User: How can a small helical binder grip a surface where greasy leucines and alanines lie among charged side chains? The target is the toxin RelE1 from Brevundimonas.

Target sequence: MNYRVRLLPPARSDLIRVSNFLAEVSPGAALRAADVLDKALRTLAMFPERAPKNRIGGRDMIVRFGQAGYVIRYRVVGADVIVTRIFHTLEDRSA

Starting minibinder: MSLKELLELLKKAMKEAKKGGSSSPESLRIVIRIVSEVSEKSKSDDDDELSREARFLAFEAVIFLYDESQ

Computed backbone of the complex, before any changes:
Amino acid sequence: MNYRVRLLPPARSDLIRVSNFLAEVSPGAALRAADVLDKALRTLAMFPERAPKNRIGGRDMIVRFGQAGYVIRYRVVGADVIVTRIFHTLEDRSA
Amino acid sequence: MSLKELLELLKKAMKEAKKGGSSSPESLRIVIRIVSEVSEKSKSDDDDELSREARFLAFEAVIFLYDESQ
Repeated sequence: MNYRVRLLPPARSDLIRVSNFLAEVSPGAALRAADVLDKALRTLAMFPERAPKNRIGGRDMIVRFGQAGYVIRYRVVGADVIVTRIFHTLEDRSA
Repeated sequence: MSLKELLELLKKAMKEAKKGGSSSPESLRIVIRIVSEVSEKSKSDDDDELSREARFLAFEAVIFLYDESQ
């Protein structure tokens, strides 16, 4: 059974911000980032309980590629996966 | 296939998806993947404006796939 993945408005805004940030710090990663994100969201449609619960009642899926990464923050509500925020986690990939 | 040609293909795929074709989400995913693969091979392209537009449109396509058409 596949879940329906939906992006809330804050998460849509986050995608634009992340795209702009990646373009400044890693242009190559920025071009790959859309495909990586799509694949990650499809994974959530199939296995939404795979990522660990966070401390605010949702889940955080960490997706890394090269020196870049996403944190996809979401909740599972019935048959829906509600993506509430998307962050770029520069600190997790740098020393 | 050049990044300029892929950008036009992505624009066309987005137009078809917005018309409400039921098979259009898969076409968008295919184009997003191809843009990513070509961009990795062409990382030394000197047209920052074209690359910036392609990135923006690719993310817009992802937003479309998961916002209203699922």

Reply: It has to cover the nonpolar patches while giving nearby charges partners or access to water. The starting design lays its second and third helices against a mostly helical face of RelE1. All structures here, and all verdicts on binding, are computed rather than measured.

User: Take the binder mutations R55K, F59H and Q70V together. Arg55 rests on target Ala30 and Leu31, Phe59 on target Leu15, Ser19, Ala33, Ala34 and Leu37, and Gln70 makes a backbone hydrogen bond with target Arg4.

Reply: Predicted affinity decreases, and the mutant has no reliable pose. A polar histidine may suit that largely nonpolar patch poorly, though any of the three could be responsible.

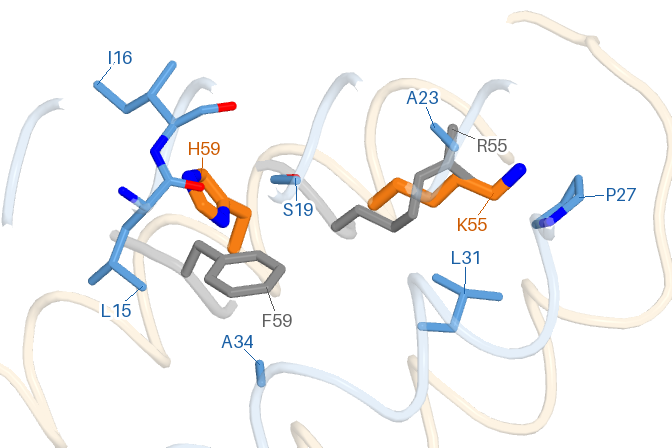
F59H and R55K overlaid on the earlier pose near target Leu15, Ser19, Leu31 and Ala34, with old side chains gray, new ones orange and target residues blue. Throughout, dashed lines are the polar contacts of just the one model drawn; the text follows the consensus of the predictions, so the two can differ.

User: What about S36R, S39V and E40W? The binder's serines touch target Asp35 and Leu31, respectively, and its Glu40 forms a salt bridge with target Arg32.

Reply: This is a predicted loss, with the binder's placement uncertain. Removing a salt bridge while enlarging three side chains may disturb the second helix's fit.

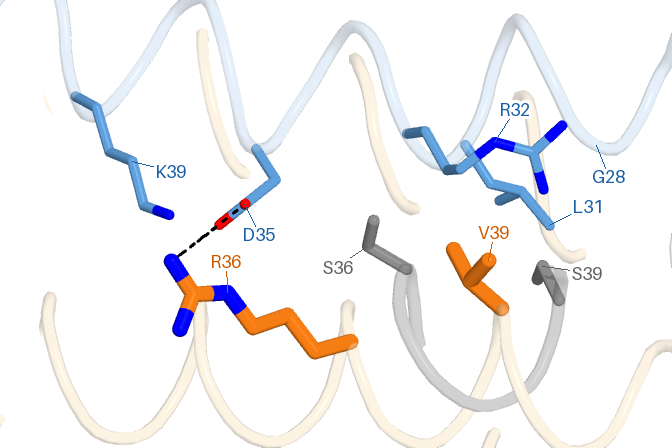
S36R and S39V near target Leu31, Arg32 and Asp35.

User: And R29P, S36A and Y66M? Binder Arg29 pairs with target Asp38, close to target Arg42, and Ser36 touches target Asp35. Binder Tyr66 lies against target Val5, Leu7, Asp38 and Leu41, hydrogen bonding to Asp38 and the Leu7 backbone.

Reply: The modelled interface deteriorates sharply, leaving no trustworthy pose. Proline can distort a helix and methionine lacks tyrosine's ring and hydroxyl, so there are several plausible causes.

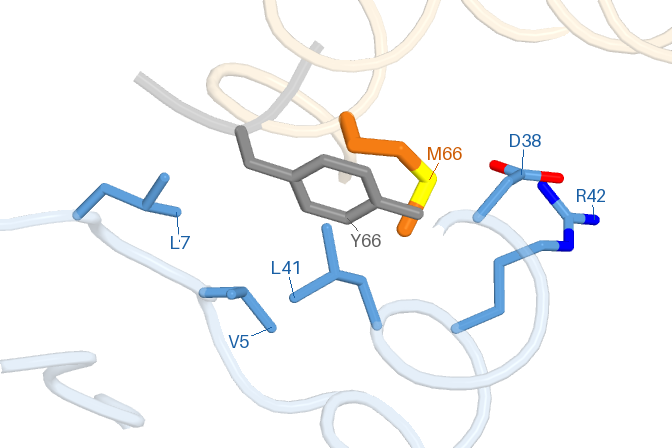
Y66M among target Val5, Leu7, Asp38, Leu41 and Arg42.

User: How do R29H and E68R fare? Binder Arg29 has that salt bridge to target Asp38, while Glu68, in a loop, has no lasting target contact.

Reply: They give a predicted gain, and this mutant becomes the baseline. His29 hydrogen bonds to target Asp38 and still touches target Arg42, while Arg68 makes no steady contact. Binder Ala54 now reaches target Leu31, and Arg55 hydrogen bonds to target Ser19. Histidine may ease repulsion from Arg42, but the change in overall charge could also matter.

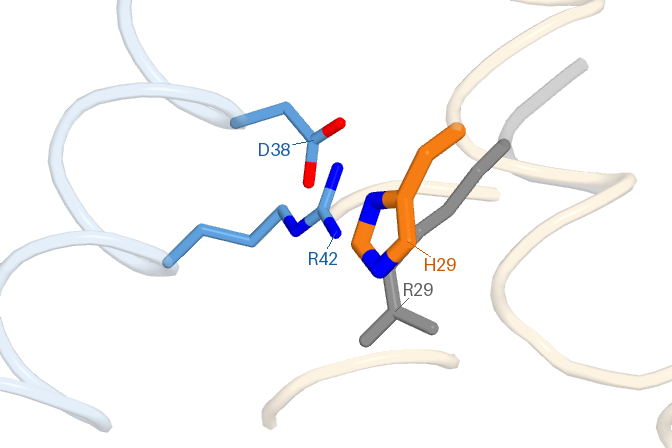
R29H beside target Asp38 and Arg42.

User: Consider Y66F alone. The binder's tyrosine hydrogen bonds to both the side chain and backbone of target Asp38.

Reply: The predicted effect is negative. Phe66 keeps the packing on target Val5, Leu7 and Leu41 and the backbone bond to Leu7, and it touches target Arg42. Both hydrogen bonds to Asp38 vanish, which suggests that the hydroxyl contributes beyond what the ring provides.

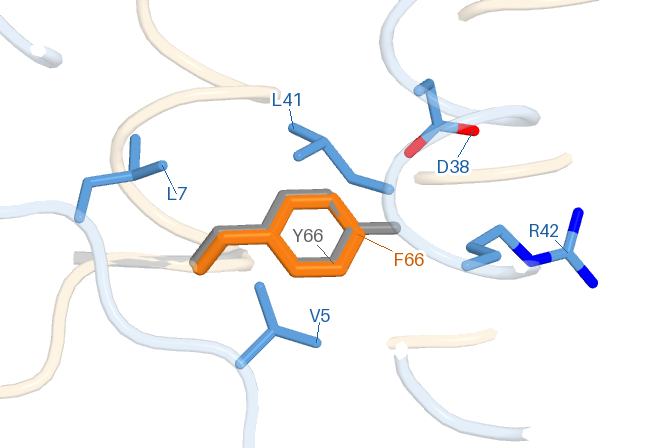
Y66F with target Val5, Leu7, Asp38, Leu41 and Arg42.

User: What do D48R, R52K and F56L do? None of these third-helix residues touches the target consistently.

Reply: The combination is computed to be unfavorable. Lys52 forms a salt bridge with target Glu24, but Arg48 only grazes target Pro27, and Leu56 just brushes target Ser19 and Asn20. Binder Ser36 leaves target Asp35, and Arg55 loses target Ser19 and Ala23. Those losses may outweigh the new ion pair.

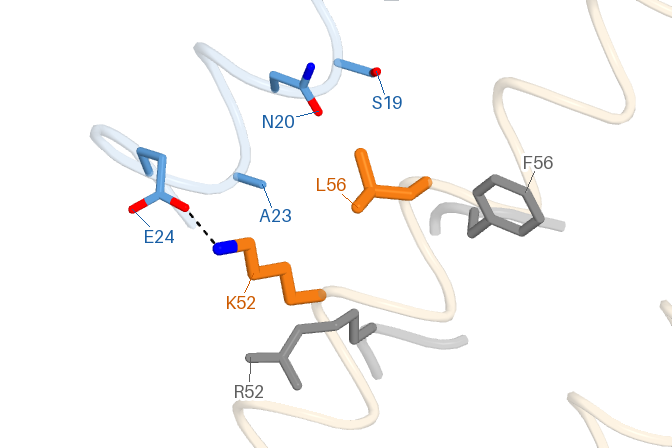
F56L and R52K near target Ser19, Asn20, Ala23 and Glu24.

User: Suppose F59Y comes with Y66S. In the baseline, Phe59 covers target Ser19, Ala30, Ala33 and Ala34, and Tyr66 retains its packing and its bonds to target Asp38.

Reply: A large predicted loss follows, with no dependable pose. Serine is probably too short to replace Tyr66, and a hydroxyl at binder position 59 may be awkward to bury. Their effects cannot be separated.

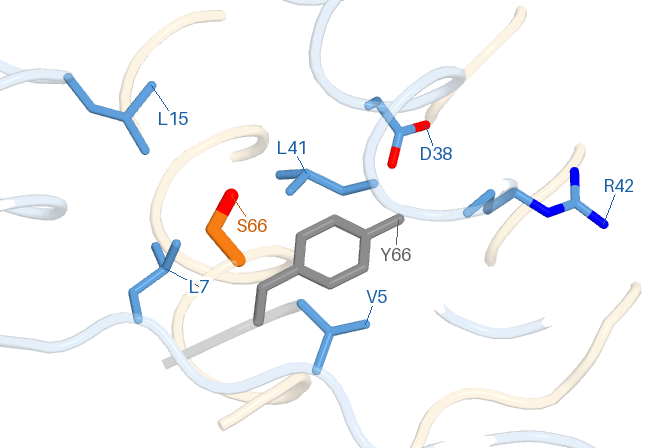
Y66S overlaid on the earlier pose near target Val5, Leu7, Asp38 and Leu41.

User: And A54K by itself? The binder's alanine sits against target Leu31.

Reply: Predicted affinity decreases steeply, and no clear binding arrangement emerges. The likely problem is a charge placed against a hydrophobic side chain, where it would lose water without gaining a partner.

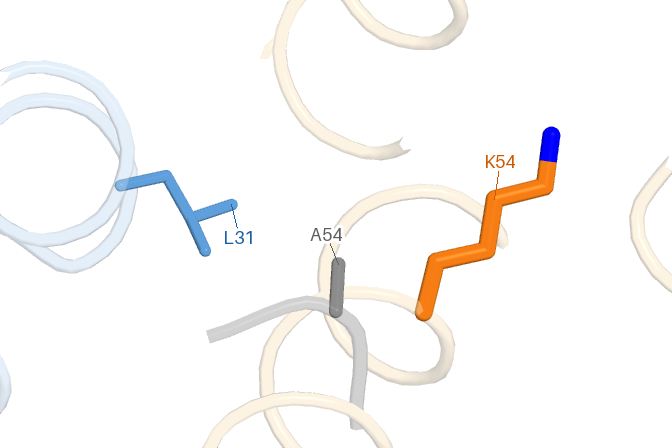
A54K beside target Leu31.

User: What happens with Y66I, replacing the ring that lies on target Val5, Leu7 and Leu41 and bonds to Asp38?

Reply: It is computed to be strongly unfavorable, and the pose becomes uncertain. Since phenylalanine costs less, hydrophobicity alone seems insufficient here. Short, branched isoleucine probably lacks the ring's reach and flat face, as well as the hydroxyl.

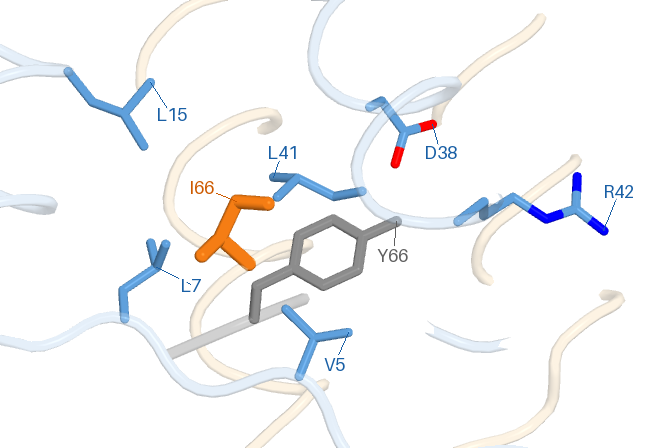
Y66I overlaid on the earlier pose near target Val5, Leu7, Asp38 and Leu41.

User: Take I32F, A54G and V62L. Binder Ile32 touches target Ala34 and Asp35, Ala54 touches target Leu31, and Val62 touches target Ala34.

Reply: The predicted effect is strongly negative, with no credible placement. Two larger residues may crowd target Ala34, while glycine removes a methyl contact and tends to loosen helices. No single mutation can be blamed.

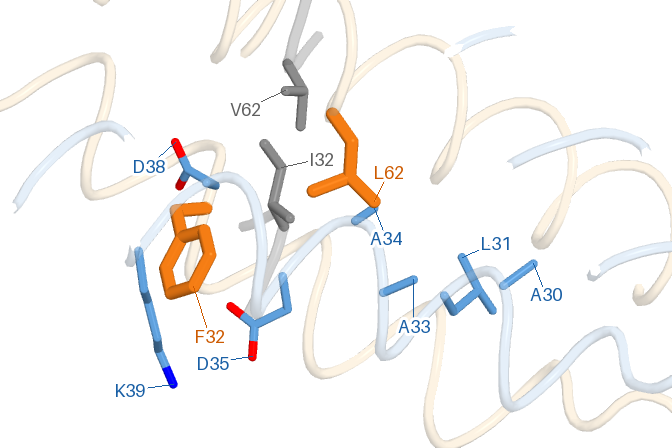
V62L and I32F near target Ala34, Asp35 and Asp38, overlaid on the earlier pose.

User: How about H29R, E53A and D67T? Binder His29 bonds to target Asp38, Glu53 has no regular contact, and Asp67 pairs with target Arg12.

Reply: The modelled interface deteriorates badly, and its geometry is unresolved. Threonine gives up the salt bridge, and arginine may bring back repulsion from target Arg42. The starting design docks with Arg29, however, so that reversal is unlikely to explain everything.

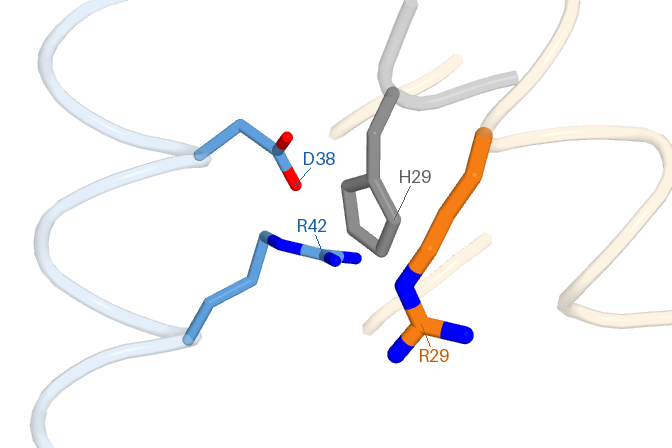
H29R next to target Asp38 and Arg42.

User: What of R33S with F59W? Binder Arg33 leans on target Asp35, and Phe59 occupies the alanine-rich patch.

Reply: Predicted affinity is essentially unchanged, and the baseline stays. Ser33 hydrogen bonds to target Lys39. Trp59 contacts target Ser19, Ala33, Ala34 and Leu37 and bonds to the Ala30 backbone. Binder Arg55 trades target Ser19 and Ala23 for Pro27, and Ala54 loses target Leu31. A larger ring appears to fit, with gains and losses perhaps cancelling.

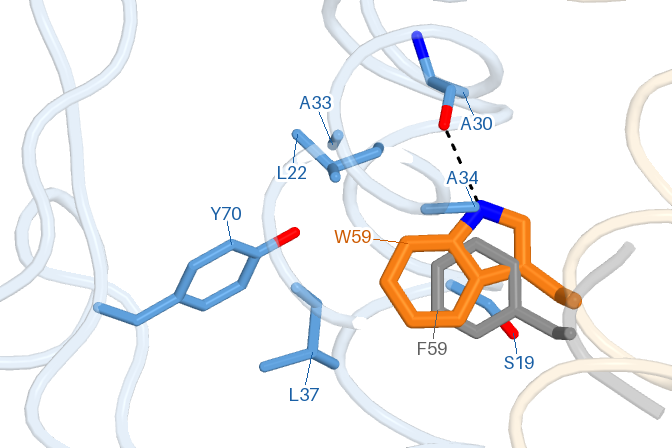
F59W among target Ser19, Ala30, Ala33, Ala34 and Leu37.

User: And R33L, R55K and R68Y? Binder Arg33 touches target Asp35, Arg55 bonds to target Ser19 and lies along Ala23, Ala30 and Leu31, and Arg68 has no stable contact.

Reply: Together they bring a large predicted loss and no convincing pose. Leucine is a poor partner for aspartate, and lysine may sit badly among nonpolar neighbors, but the cause remains unclear.

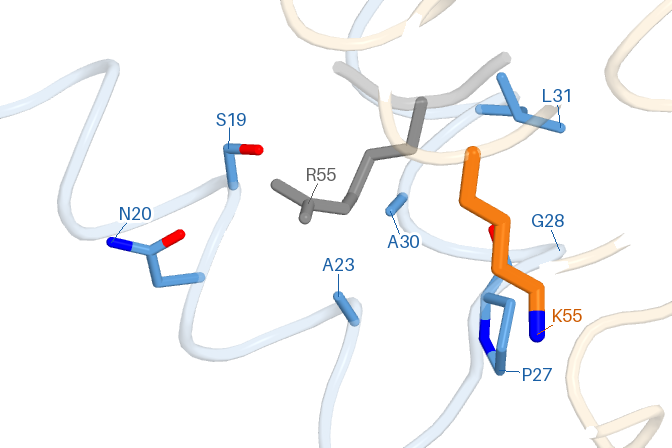
R55K overlaid on the earlier pose near target Ser19, Ala23, Ala30 and Leu31.

User: Consider S39L, S51F and R55Y. Binder Ser39 skims target Gly28 and Leu31, Ser51 rests on target Pro27, and Arg55 stretches from target Ser19 to Leu31.

Reply: Predicted affinity decreases markedly, and the binder finds no well-defined position. Leucine and two rigid rings may be too bulky where the helices approach so closely.

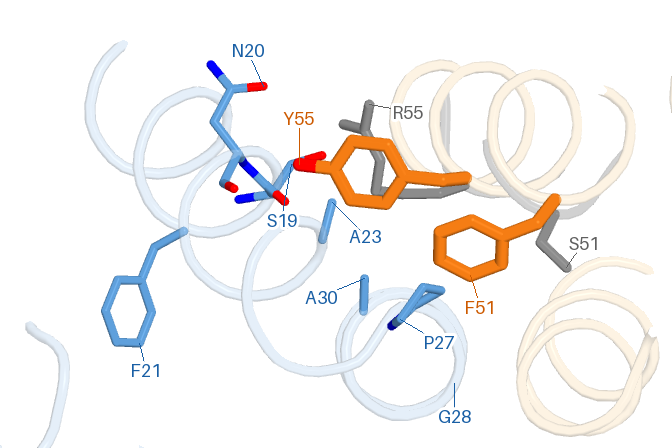
R55Y and S51F overlaid on the earlier pose near target Ser19, Ala23, Pro27 and Gly28.

User: What does F59P do to the binder's contact with target Ser19, Ala30, Ala33 and Ala34?

Reply: The predicted effect is severely negative, with no reliable pose to inspect. Proline removes the aromatic ring and a backbone hydrogen bond donor within the third helix, so both packing and helix shape probably suffer.

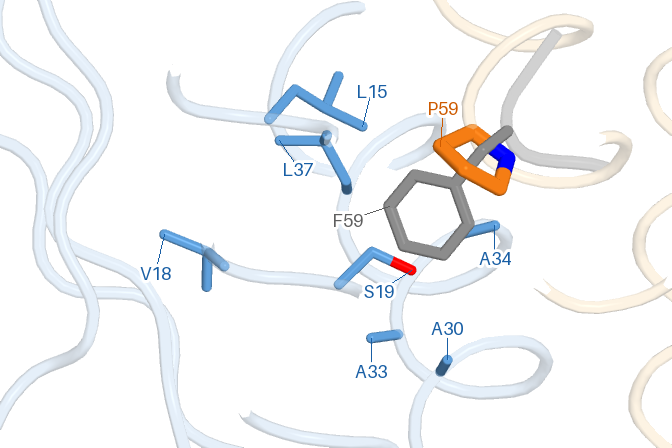
F59P near target Ser19, Ala30, Ala33 and Ala34.

User: How do D48R, A54L and R55A fare? Binder Asp48 has no steady contact, Ala54 touches target Leu31, and Arg55 contacts target Ser19, Ala23, Ala30 and Leu31.

Reply: The modelled interface improves greatly, making this the new baseline. Arg48 hydrogen bonds to the backbone of target Glu24, Leu54 lies on target Leu31, and Ala55 meets target Ala23. Binder Arg52 gains a salt bridge to Glu24 and Phe56 reaches Ala23, although Tyr66 loses its packing on target Asp38.

Shrinking residue 55 may let the helix settle closer, and leucine at 54 offers Leu31 a greasy partner where lysine brings a charge. The credit belongs to the set, especially as D48R also appears in a mutant with a predicted loss.

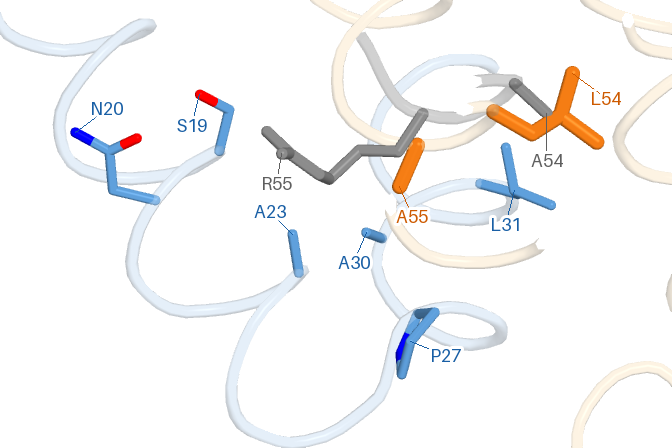
R55A and A54L near target Ala23, Pro27, Ala30 and Leu31.

User: What about I32R? In this baseline, binder Ile32 touches target Asp35.

Reply: Predicted affinity increases, so the mutation is kept. Binder Arg32 forms a salt bridge with target Asp38 and lies against target Arg42, while His29 loses both of those partners. Binder Val35 gains target Ala34 and Asp35, and binder Val38 gains target Leu31. The ion pair and added packing seem to outweigh having two positive charges close together.

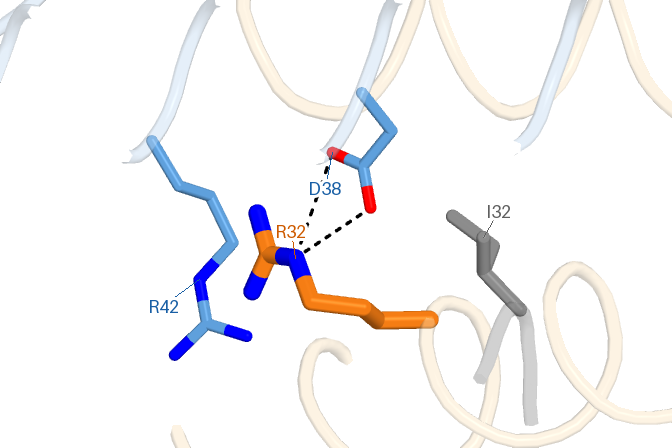
I32R beside target Asp38 and Arg42, with the old binder overlaid on the new pose.

User: Which design is best overall?

Reply: That one, carrying R29H, I32R, D48R, A54L, R55A and E68R. It shows a large predicted gain over the start, and its interface is modelled with confidence.

Final sequence: MSLKELLELLKKAMKEAKKGGSSSPESLHIVRRIVSEVSEKSKSDDDRELSRELAFLAFEAVIFLYDRSQ

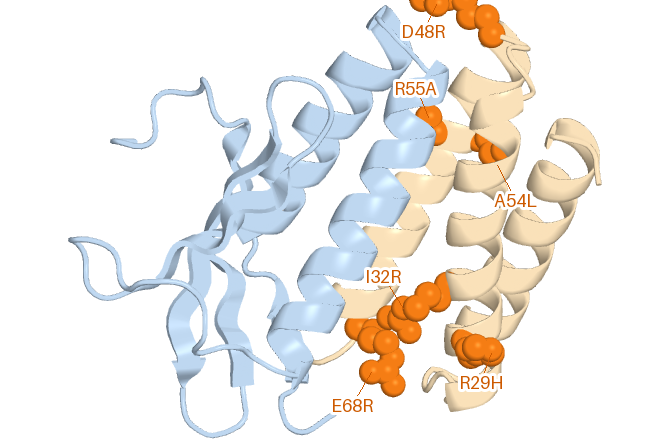
The final complex, with the target pale blue, the binder pale orange and side chains that differ from the start as orange spheres.

User: So what does this target want from a binder?

Reply: The predictions favor two aromatic anchors on the third helix. Tyrosine at binder position 66 covers target Val5, Leu7 and Leu41 and hydrogen bonds to Asp38. Phenylalanine at 59 fills the patch around target Leu15, Ala33, Ala34 and Leu37, where tryptophan also seems tolerated.

With less certainty, since they come from a combined change, they favor leucine at binder position 54 against target Leu31 and a small residue at 55. Around the edges, the preferred design pairs charges: binder Arg32 with target Asp38, binder Arg52 with target Glu24, and binder Asp67 with target Arg12.

They argue against lysine at binder position 54, proline at 59, and giving up the ring or hydroxyl at 66. Bulky additions facing target Pro27 or Ala34 also look risky, though that evidence comes only from combined mutations.